# Reading a binder against the 3-isopropylmalate dehydratase small subunit

Start with an arginine. It sits on a helix of our target, the 3-isopropylmalate dehydratase small subunit, and the starting binder surrounds it with acidic side chains. Here are the two chains.

Target: MQKTIIGQVIVLGDNIDTDQIYPGRYLELVDPKEIGRHCLAGVDPEIAPNFKPGGIVVAGKNFGCGSSREHAAIALINMGASLVIAESFARIFFRNAINLGLPLVICQGISQKVKAGQTLEVDLDQGTVKIQETGEVLACERLGEHAAKILAAGGIKPLFRAQLGIKE

Starting binder: MKEALERLMESKDRQINSDLSDDVKEAAFDAYDAALDLVLNPNISDEEKEKRIEKHAKAAEKYPSVEQFKKVIEMLKQ

The predicted pose of the binder on its target:
Amino acid sequence: MQKTIIGQVIVLGDNIDTDQIYPGRYLELVDPKEIGRHCLAGVDPEIAPNFKPGGIVVAGKNFGCGSSREHAAIALINMGASLVIAESFARIFFRNAINLGLPLVICQGISQKVKAGQTLEVDLDQGTVKIQETGEVLACERLGEHAAKILAAGGIKPLFRAQLGIKE
Amino acid sequence: MKEALERLMESKDRQINSDLSDDVKEAAFDAYDAALDLVLNPNISDEEKEKRIEKHAKAAEKYPSVEQFKKVIEMLKQ
């Protein structure tokens, strides 16, 4: 249904690890708003308070490295990120994020091609990223079949529950 | 099938959030992908789906390992 994601970008560097995405001192928090307010605090504590819900996080290589716990993906979701685009992701982070319903796109060179504040149009089915301000279209990796199905349902748990016919 | 799926989801949460090595967690993700394929298969009865998912949950609780999850994947794909 939602094949295209549109959002303003923030641009991060390489090797943004899970402690930078969600510092360990906040692991006791349970309120989604409080969790989201501390997202990326290890990079810059002003990012989350100024992040526009629906925005796109752009990063370089190895985004989500370090701990394999779900907290980094949960923090990104609660900050309001609609998508993370990176040159590469740590493997467990990638799978955690997809299963939690956070779209990810792998795109070579993306951090060199976009600037903070630009607006991207991302087609998950085609694997394309369009920079609205320049009209440039970048070809990126398409999602695998499992990832696409999980994201369309909003996460792996919603997907399984939909198969059971559970309502409300 | 509801109880079997709920047990599967609970088992996944424990395993992914545990101190298991990344290789074991990857295998667990692969097993959940195979379970997804099973659940979505219109040619398999709900009764047969439930039996295979139940075996998955029991096997995963006993000895979480790469080898165990590979056996689970084969069982789910029968």

That residue is target Arg95. Binder helix 2 reaches it with Glu26, Asp30 and Asp33, while Phe29 lies against it and neighbouring Ile92, Asn96 and Asn99. Further along, binder Leu36 meets a greasy patch around target Ile150, Leu159 and Phe160. Helix 1 adds polar contacts near target Glu70 and Lys157.

The complexes are model-built and the binding effects are scores' predictions; nothing here is measured, and real binding remains unknown. Each mutant is compared with the template, the best design so far.

## Asp33 to Glu

Asp33, on binder helix 2, forms a salt bridge with target Arg95 and touches His146. The substitution keeps the acid and lengthens its arm.

The mutant shows a predicted gain, so Glu33 enters the template. Both contacts persist. Perhaps the extra length suits this spot, though the contact pattern hardly changes and doesn't settle the matter.

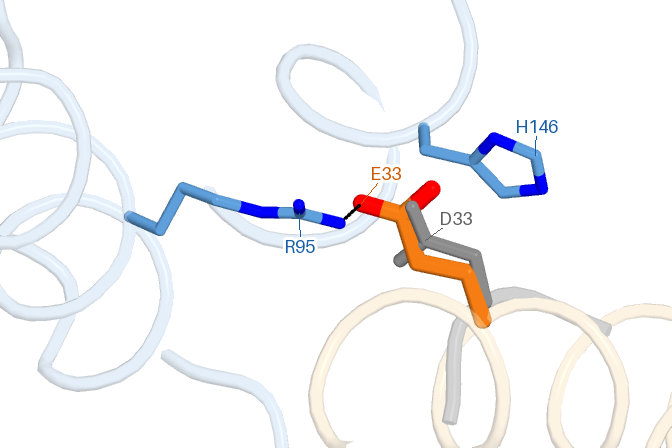
Asp33 to Glu beside target Arg95 and His146, with the old side chain gray, the new one orange and the target's residues blue. Here and below, any dashes link polar atoms that lie close in one sampled model; the description keeps to bonds found in a majority of the models.

## Asp13 to Glu, Glu26 to Asp

Two acids trade lengths. Asp13, on helix 1, pairs with target Lys157 but lies near the like-charged Glu70. Glu26, on helix 2, bridges Arg91 and Arg95 and rests against Ile92.

The modelled interface improves, and both substitutions are carried forward. The salt bridges survive, the backbone of Asp26 hydrogen-bonds to Arg95, and binder Tyr32 now meets target Ile156 and Phe160. Retained charge plausibly helps, but the two changes can't be separated.

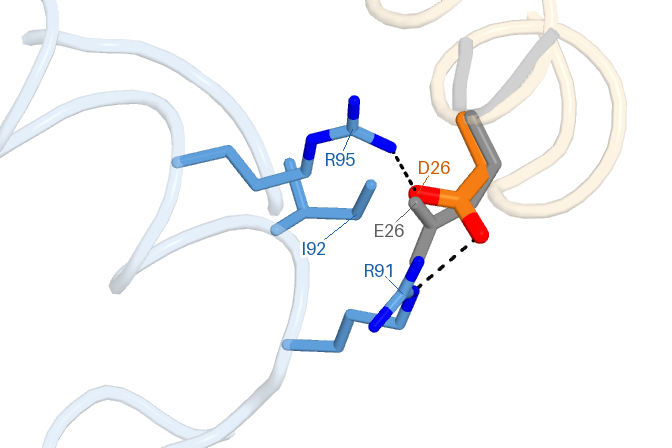
Glu26 to Asp, with target Arg91, Ile92 and Arg95.

## Ala35 to Val

Ala35, on helix 2, only grazes target Phe160. Valine offers more hydrophobic surface.

Predicted binding is essentially unchanged, and the template keeps Ala35. Val35 does settle against Phe160, and Glu33 gains a hydrogen bond to His146. The contacts don't explain why these additions bring no gain.

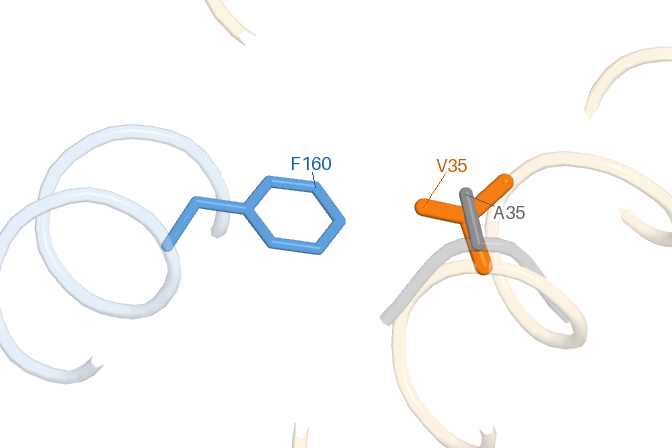
Ala35 to Val, facing target Phe160.

## Asn17 to Gln, Tyr32 to Gln

Asn17, near the end of helix 1, hydrogen-bonds to target Glu70 through both that residue's side chain and its backbone. Tyr32, on helix 2, lies against Ile156 and Phe160.

Together these substitutions bring a large predicted loss; neither is kept. Gln17 retains the bond to Glu70's backbone but swaps the side-chain bond for one to Asn96. Gln32 reaches Asn99 and loses Phe160. Glu6 also drops its salt bridge with Arg161. The longer Gln17 may disturb a compact polar fit, but this pair alone can't assign the blame.

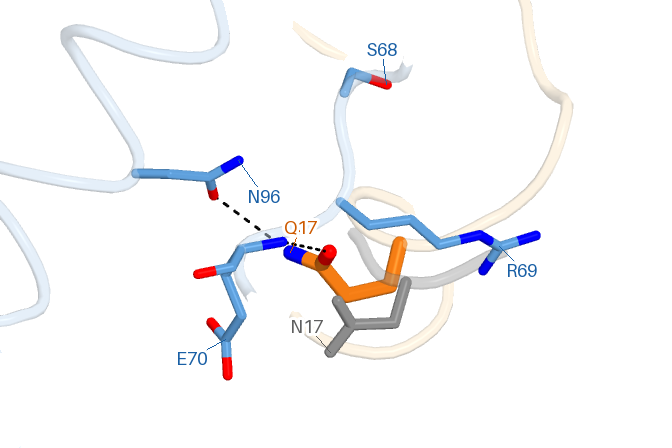
Asn17 to Gln, with target Ser68, Arg69, Glu70 and Asn96.

## Leu36 to Ile

Leu36 sits on helix 2 against target Ile150, Leu159 and Phe160. Isoleucine is equally greasy, but branches differently.

The modelled interface deteriorates sharply, so Leu36 stays. Ile36 touches only Ile156. The likely trouble is shape rather than polarity: in this template, the branched side chain doesn't fill the same space.

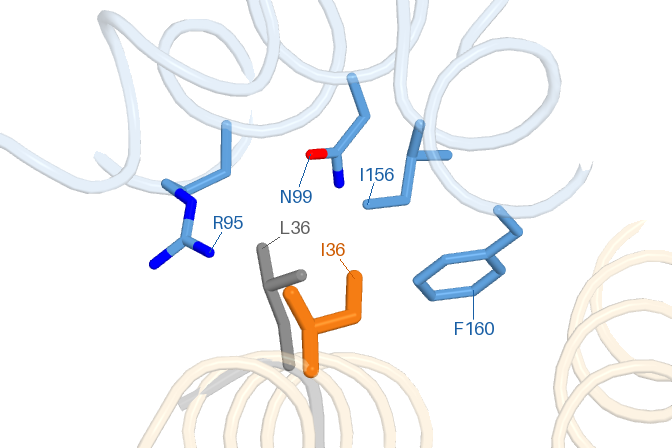
Leu36 to Ile, the old binder laid onto the new pose, with target Arg95, Asn99, Ile156 and Phe160.

## Glu6 to Leu, Glu13 to Asp, Phe29 to His, Ala60 to Leu

On helix 1, Glu6 pairs with target Arg161 and Glu13 with Lys157. Phe29 spans Ile92, Arg95, Asn96 and Asn99 from helix 2; Ala60, on helix 3, has no lasting contact.

The combination is predicted to impair binding severely, and the template stands. Leu6 makes no lasting contact, Asp13 keeps its salt bridge, and Leu60 adds nothing. His29 hydrogen-bonds to Asn96 and Asn99 but leaves Ile92. Lost charge pairing and lost hydrophobic contact could both contribute.

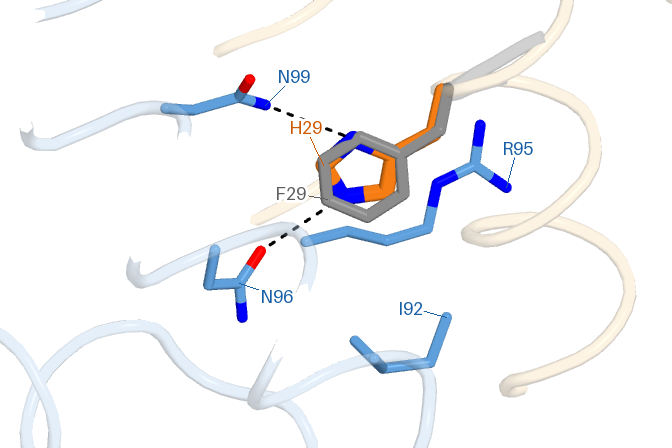
Phe29 to His, with target Ile92, Arg95, Asn96 and Asn99.

## Glu6 to Leu, Ile16 to Leu, Asp37 to Glu, Asp46 to Ala

Glu6 again starts with its Arg161 salt bridge. Ile16 rests on Glu70, Asp37 hydrogen-bonds to His146 from helix 2, and Asp46 pairs with Lys167 from helix 3.

A large predicted loss follows, and nothing is retained. Leu16 and Glu37 preserve their contacts, while Leu6 merely brushes Leu164 and Ala46 touches nothing lastingly. Two salt bridges have gone, a plausible cost, though the individual shares are unknown.

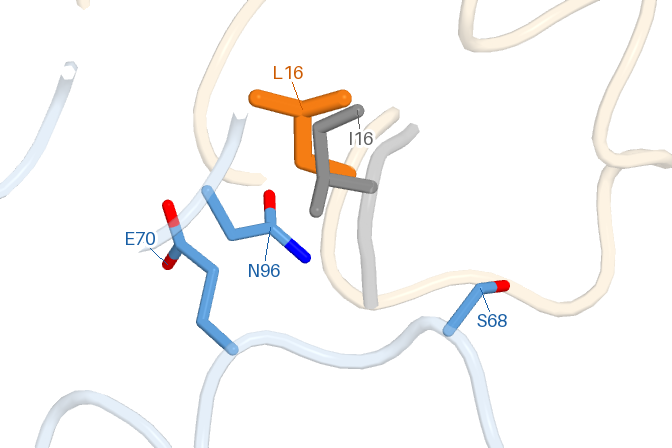
Ile16 to Leu, with target Ser68, Glu70 and Asn96.

## Lys2 to Glu, Glu6 to Met, Met9 to Ile, Glu13 to Leu

All four lie on helix 1. Lys2 touches target Leu164, Glu6 pairs with Arg161, Met9 covers Lys157, Phe160 and Arg161, and Glu13 bridges to Lys157.

The mutant is predicted to bind far less well, leaving the template unchanged. The model gives no dependable placement, so new contacts can't be read. Removing two acids opposite basic residues may matter, but the effects remain entangled.

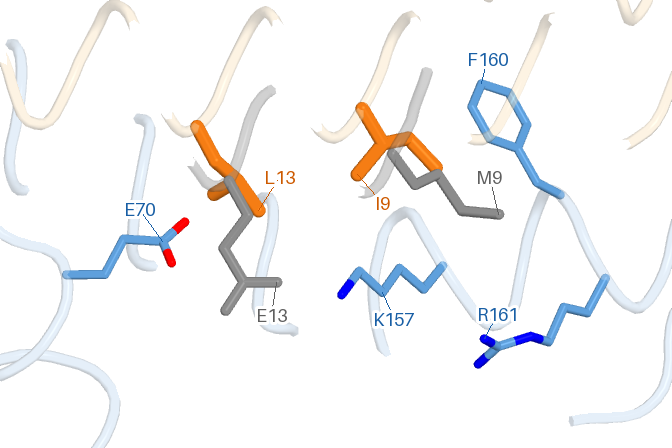
Met9 to Ile and Glu13 to Leu, with target Glu70, Lys157, Phe160 and Arg161.

## Met1 to Tyr, Glu6 to Arg, Met9 to Gln, Tyr32 to Arg

Met1 touches Leu164, Glu6 pairs with Arg161, Met9 lies across Lys157, Phe160 and Arg161, and Tyr32 meets Ile156 and Phe160.

Again the modelled interface worsens greatly, and the substitutions are dropped. The binder has no reliable docked position. Arg6 would bring positive charge towards positive Arg161, a likely liability among four simultaneous changes.

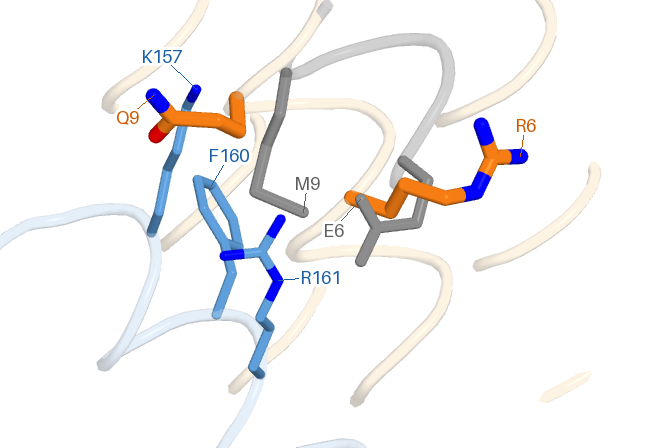
Met9 to Gln and Glu6 to Arg, the mutant laid onto the earlier pose, with target Lys157, Phe160 and Arg161.

## Asn17 to Tyr, Phe29 to Leu

Asn17 holds Glu70 through hydrogen bonds; Phe29 covers Ile92, Arg95, Asn96 and Asn99.

The predicted loss is large, and both original residues remain. With no trustworthy pose, there are no replacement contacts to interpret. The pair exchanges a small polar group for a bulky aromatic and an aromatic for a smaller aliphatic; either could hurt.

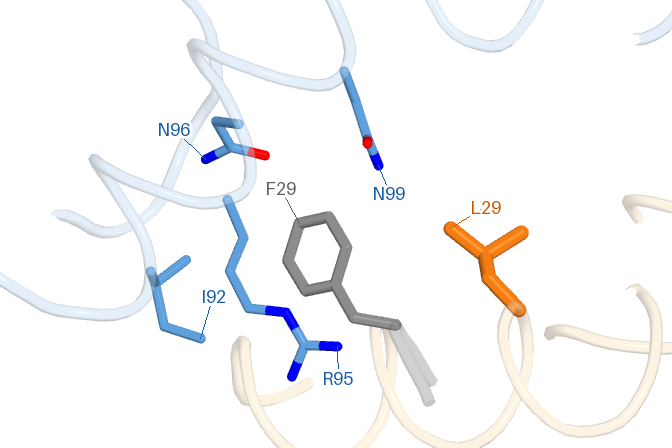
Phe29 to Leu, the mutant laid onto the earlier pose, with target Ile92, Arg95, Asn96 and Asn99.

## Met9 to Arg, Ile16 to Val

Met9 starts against Lys157, Phe160 and Arg161, and Ile16 against Glu70.

This mutant is predicted to impair binding strongly; the template holds. Arg9 gains a salt bridge with Glu70, and Val16 touches Ser68 and Ile92, but the whole pose shifts. Met1 and Leu5 leave Leu164, and Glu6 loses Arg161. The new charge pair probably doesn't repay that broader disruption.

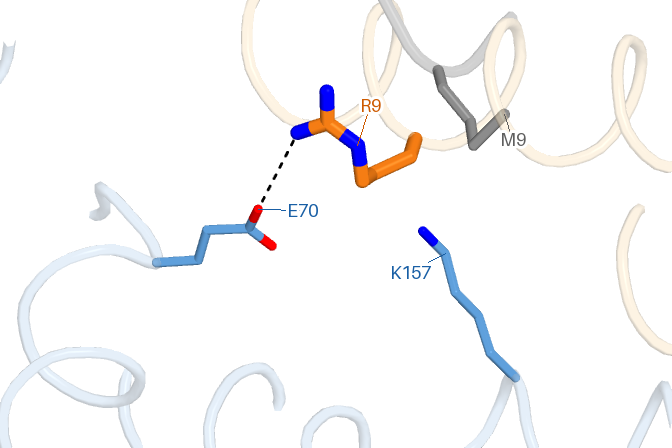
Met9 to Arg, the old binder laid onto the new pose, with target Glu70 and Lys157.

## Glu13 to Met, Asp46 to Ala

Glu13 bridges to Lys157 despite nearby Glu70. Asp46 pairs with Lys167.

There is a plain predicted loss, and neither change is adopted. Met13 makes slight contact with Glu70, and Ala46 has no lasting partner. Neither neutral side chain can replace a salt bridge, which probably contributes, although Tyr32 also loses Ile156 and Phe160.

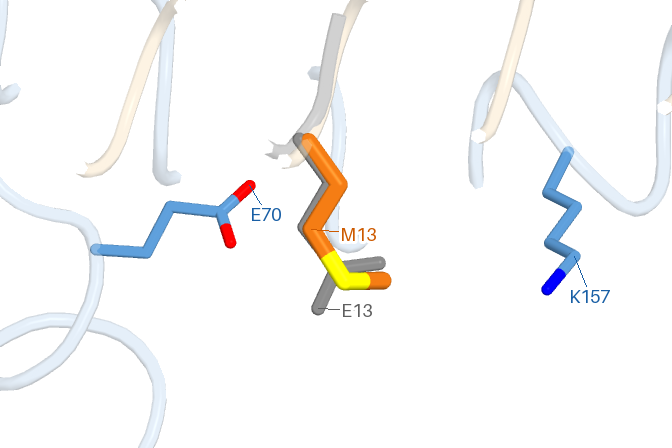
Glu13 to Met, with target Glu70 and Lys157.

## Glu6 to Val, Phe29 to Ile, Ala35 to Val, Leu40 to Lys

Glu6 pairs with Arg161, Phe29 spans its four-residue patch, Ala35 grazes Phe160, and Leu40, late in helix 2, touches Gln163.

The modelled interface suffers heavily, so the template is unaltered. Val6 finds no lasting contact, Ile29 keeps only Arg95, and Val35 reaches Phe160. Lys40 still touches Gln163 but approaches Lys149. Lost aromatic surface and positive-charge repulsion are possible causes, not isolated ones.

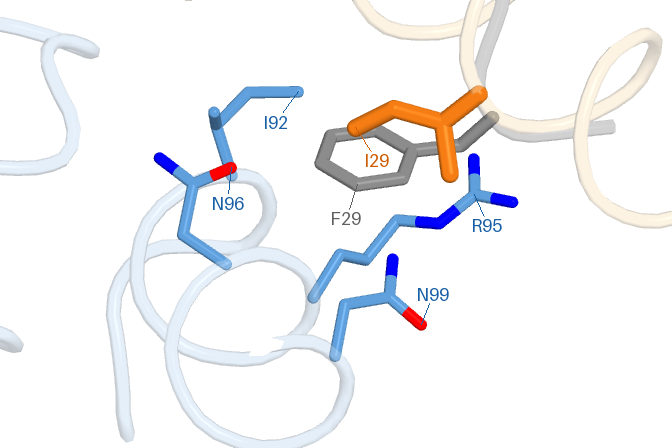
Phe29 to Ile, with target Ile92, Arg95, Asn96 and Asn99.

## Tyr32 to Gln

Tyr32 lies against Ile156 and Phe160. Now it changes alone.

The predicted effect is negligible, and Tyr32 remains in the template. Gln32 keeps both contacts and hydrogen-bonds to Asn99, perhaps offsetting the lost aromatic ring. This also points back to Gln17, alone or in combination, as the source of the earlier pair's loss.

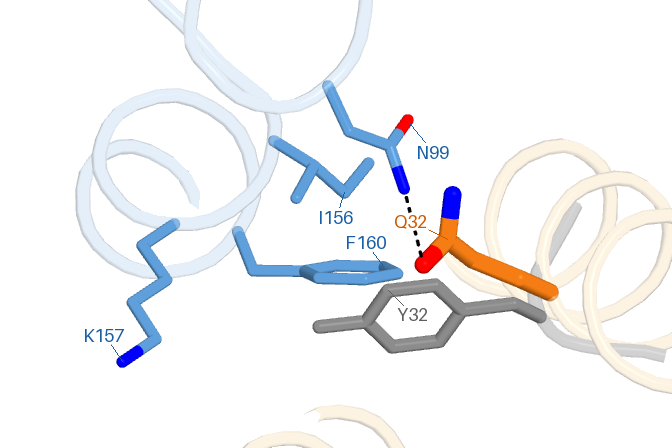
Tyr32 to Gln, with target Asn99, Ile156, Lys157 and Phe160.

## Leu36 to Ile, Leu40 to Phe, Tyr63 to Asn, Lys77 to Ser

Leu36 touches Ile150, Leu159 and Phe160; Leu40 touches Gln163. Tyr63 and Lys77 have no lasting target contacts.

This combination is predicted to improve binding, and all four substitutions join the template. Ile36 now meets His146, Ile150, Ile156, Leu159 and Phe160, while Phe40 reaches Lys149, Leu159 and Gln163. Asn63 and Ser77 remain off the interface. The larger Phe40 may help create a setting that suits Ile36, but that partnership is an inference.

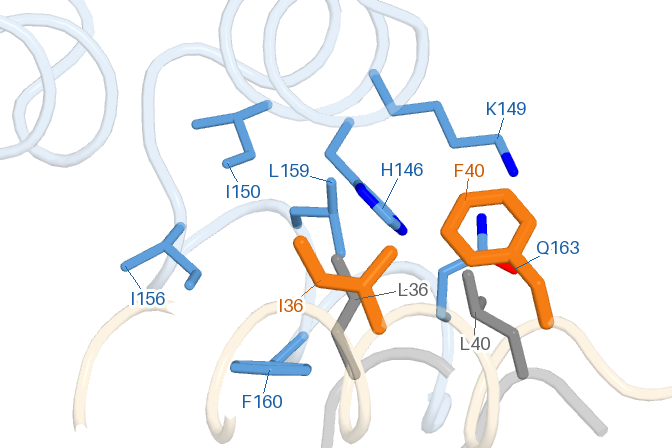
Leu36 to Ile and Leu40 to Phe, with target His146, Lys149, Ile150, Ile156, Leu159, Phe160 and Gln163.

## Glu6 to Leu, Phe29 to His

Glu6 supplies the Arg161 salt bridge, and Phe29 covers Ile92, Arg95, Asn96 and Asn99.

A severe predicted loss leaves the template as it was. No pose is dependable enough to read. Losing an acid and a hydrophobic aromatic surface is a reasonable joint explanation.

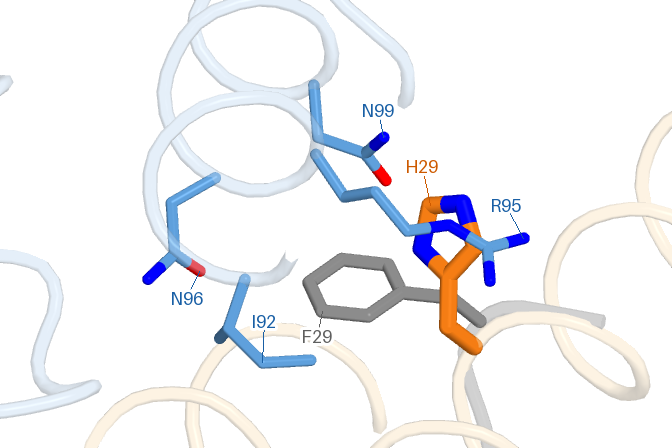
Phe29 to His, the mutant laid onto the earlier pose, with target Ile92, Arg95, Asn96 and Asn99.

## Ile16 to Leu, Asp19 to Glu, Asp30 to Ser, Ile36 to Leu

Ile16 touches Glu70, Asp19 pairs with Arg69, Asp30 pairs with Arg95, and Ile36 fills the greasy patch.

Predicted binding falls steeply, and none of the four is accepted. The pose is unreliable. Ser30 lacks the negative charge to pair with Arg95, one likely cost among several.

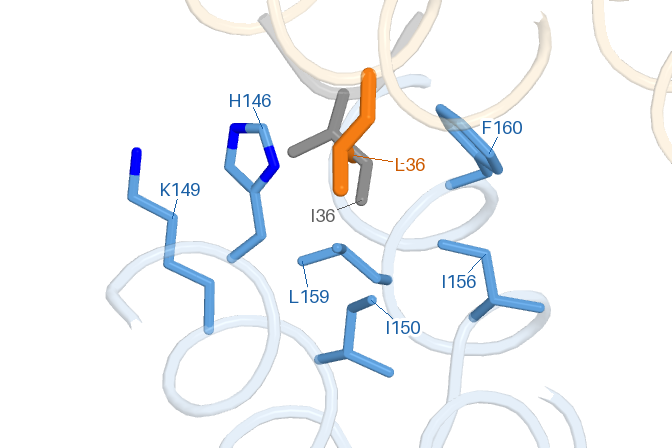
Ile36 to Leu, with target His146, Lys149, Ile150, Ile156, Leu159 and Phe160.

## Phe29 to Ile

Phe29 sits across Ile92, Arg95, Asn96 and Asn99. This time it changes alone.

The mutant suffers a large predicted loss, and Phe29 stays. No settled pose reveals new contacts, but isoleucine's smaller, non-aromatic side chain probably can't replace phenylalanine's broad surface.

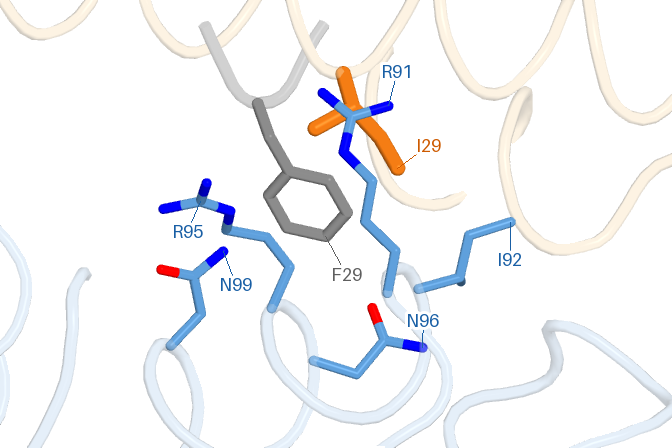
Phe29 to Ile, with target Arg91, Ile92, Arg95, Asn96 and Asn99.

## The final template

The overall best is the template carrying Glu13, Asp26, Glu33, Ile36, Phe40, Asn63 and Ser77. It shows a large predicted gain over the start.

Final binder: MKEALERLMESKERQINSDLSDDVKDAAFDAYEAAIDLVFNPNISDEEKEKRIEKHAKAAEKNPSVEQFKKVIEMLSQ

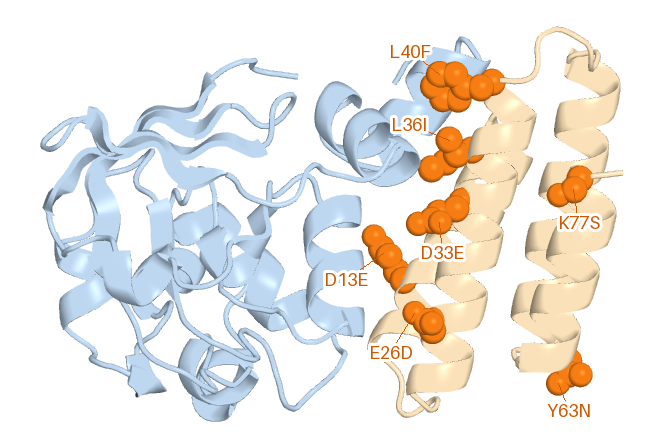
The whole final complex, target pale blue and binder pale orange, with side chains that differ from the start as orange spheres.

## What this target wants from a binder

The predictions favor acids on helix 2 facing target Arg91 and Arg95: Asp26, Asp30 and Glu33. Only Glu33 is tested alone. Between them, position 29 wants phenylalanine; isoleucine fails alone, while histidine and leucine fail in combinations.

On helix 1, keep compact, polar Asn17 near Glu70. Glu6 and Glu13 suit basic Arg161 and Lys157, and Met9 offers hydrophobic cover, though their replacements are never tested singly.

Towards the end of helix 2, positions 36 and 40 want hydrophobic side chains considered together: Ile36 loses beside Leu40 but belongs to a winning combination with Phe40. Position 35 accepts alanine or valine, and position 32 tyrosine or glutamine. Avoid discarding acids opposite the target's basic residues, shrinking Phe29, or assuming that one new contact repays a disturbed pose.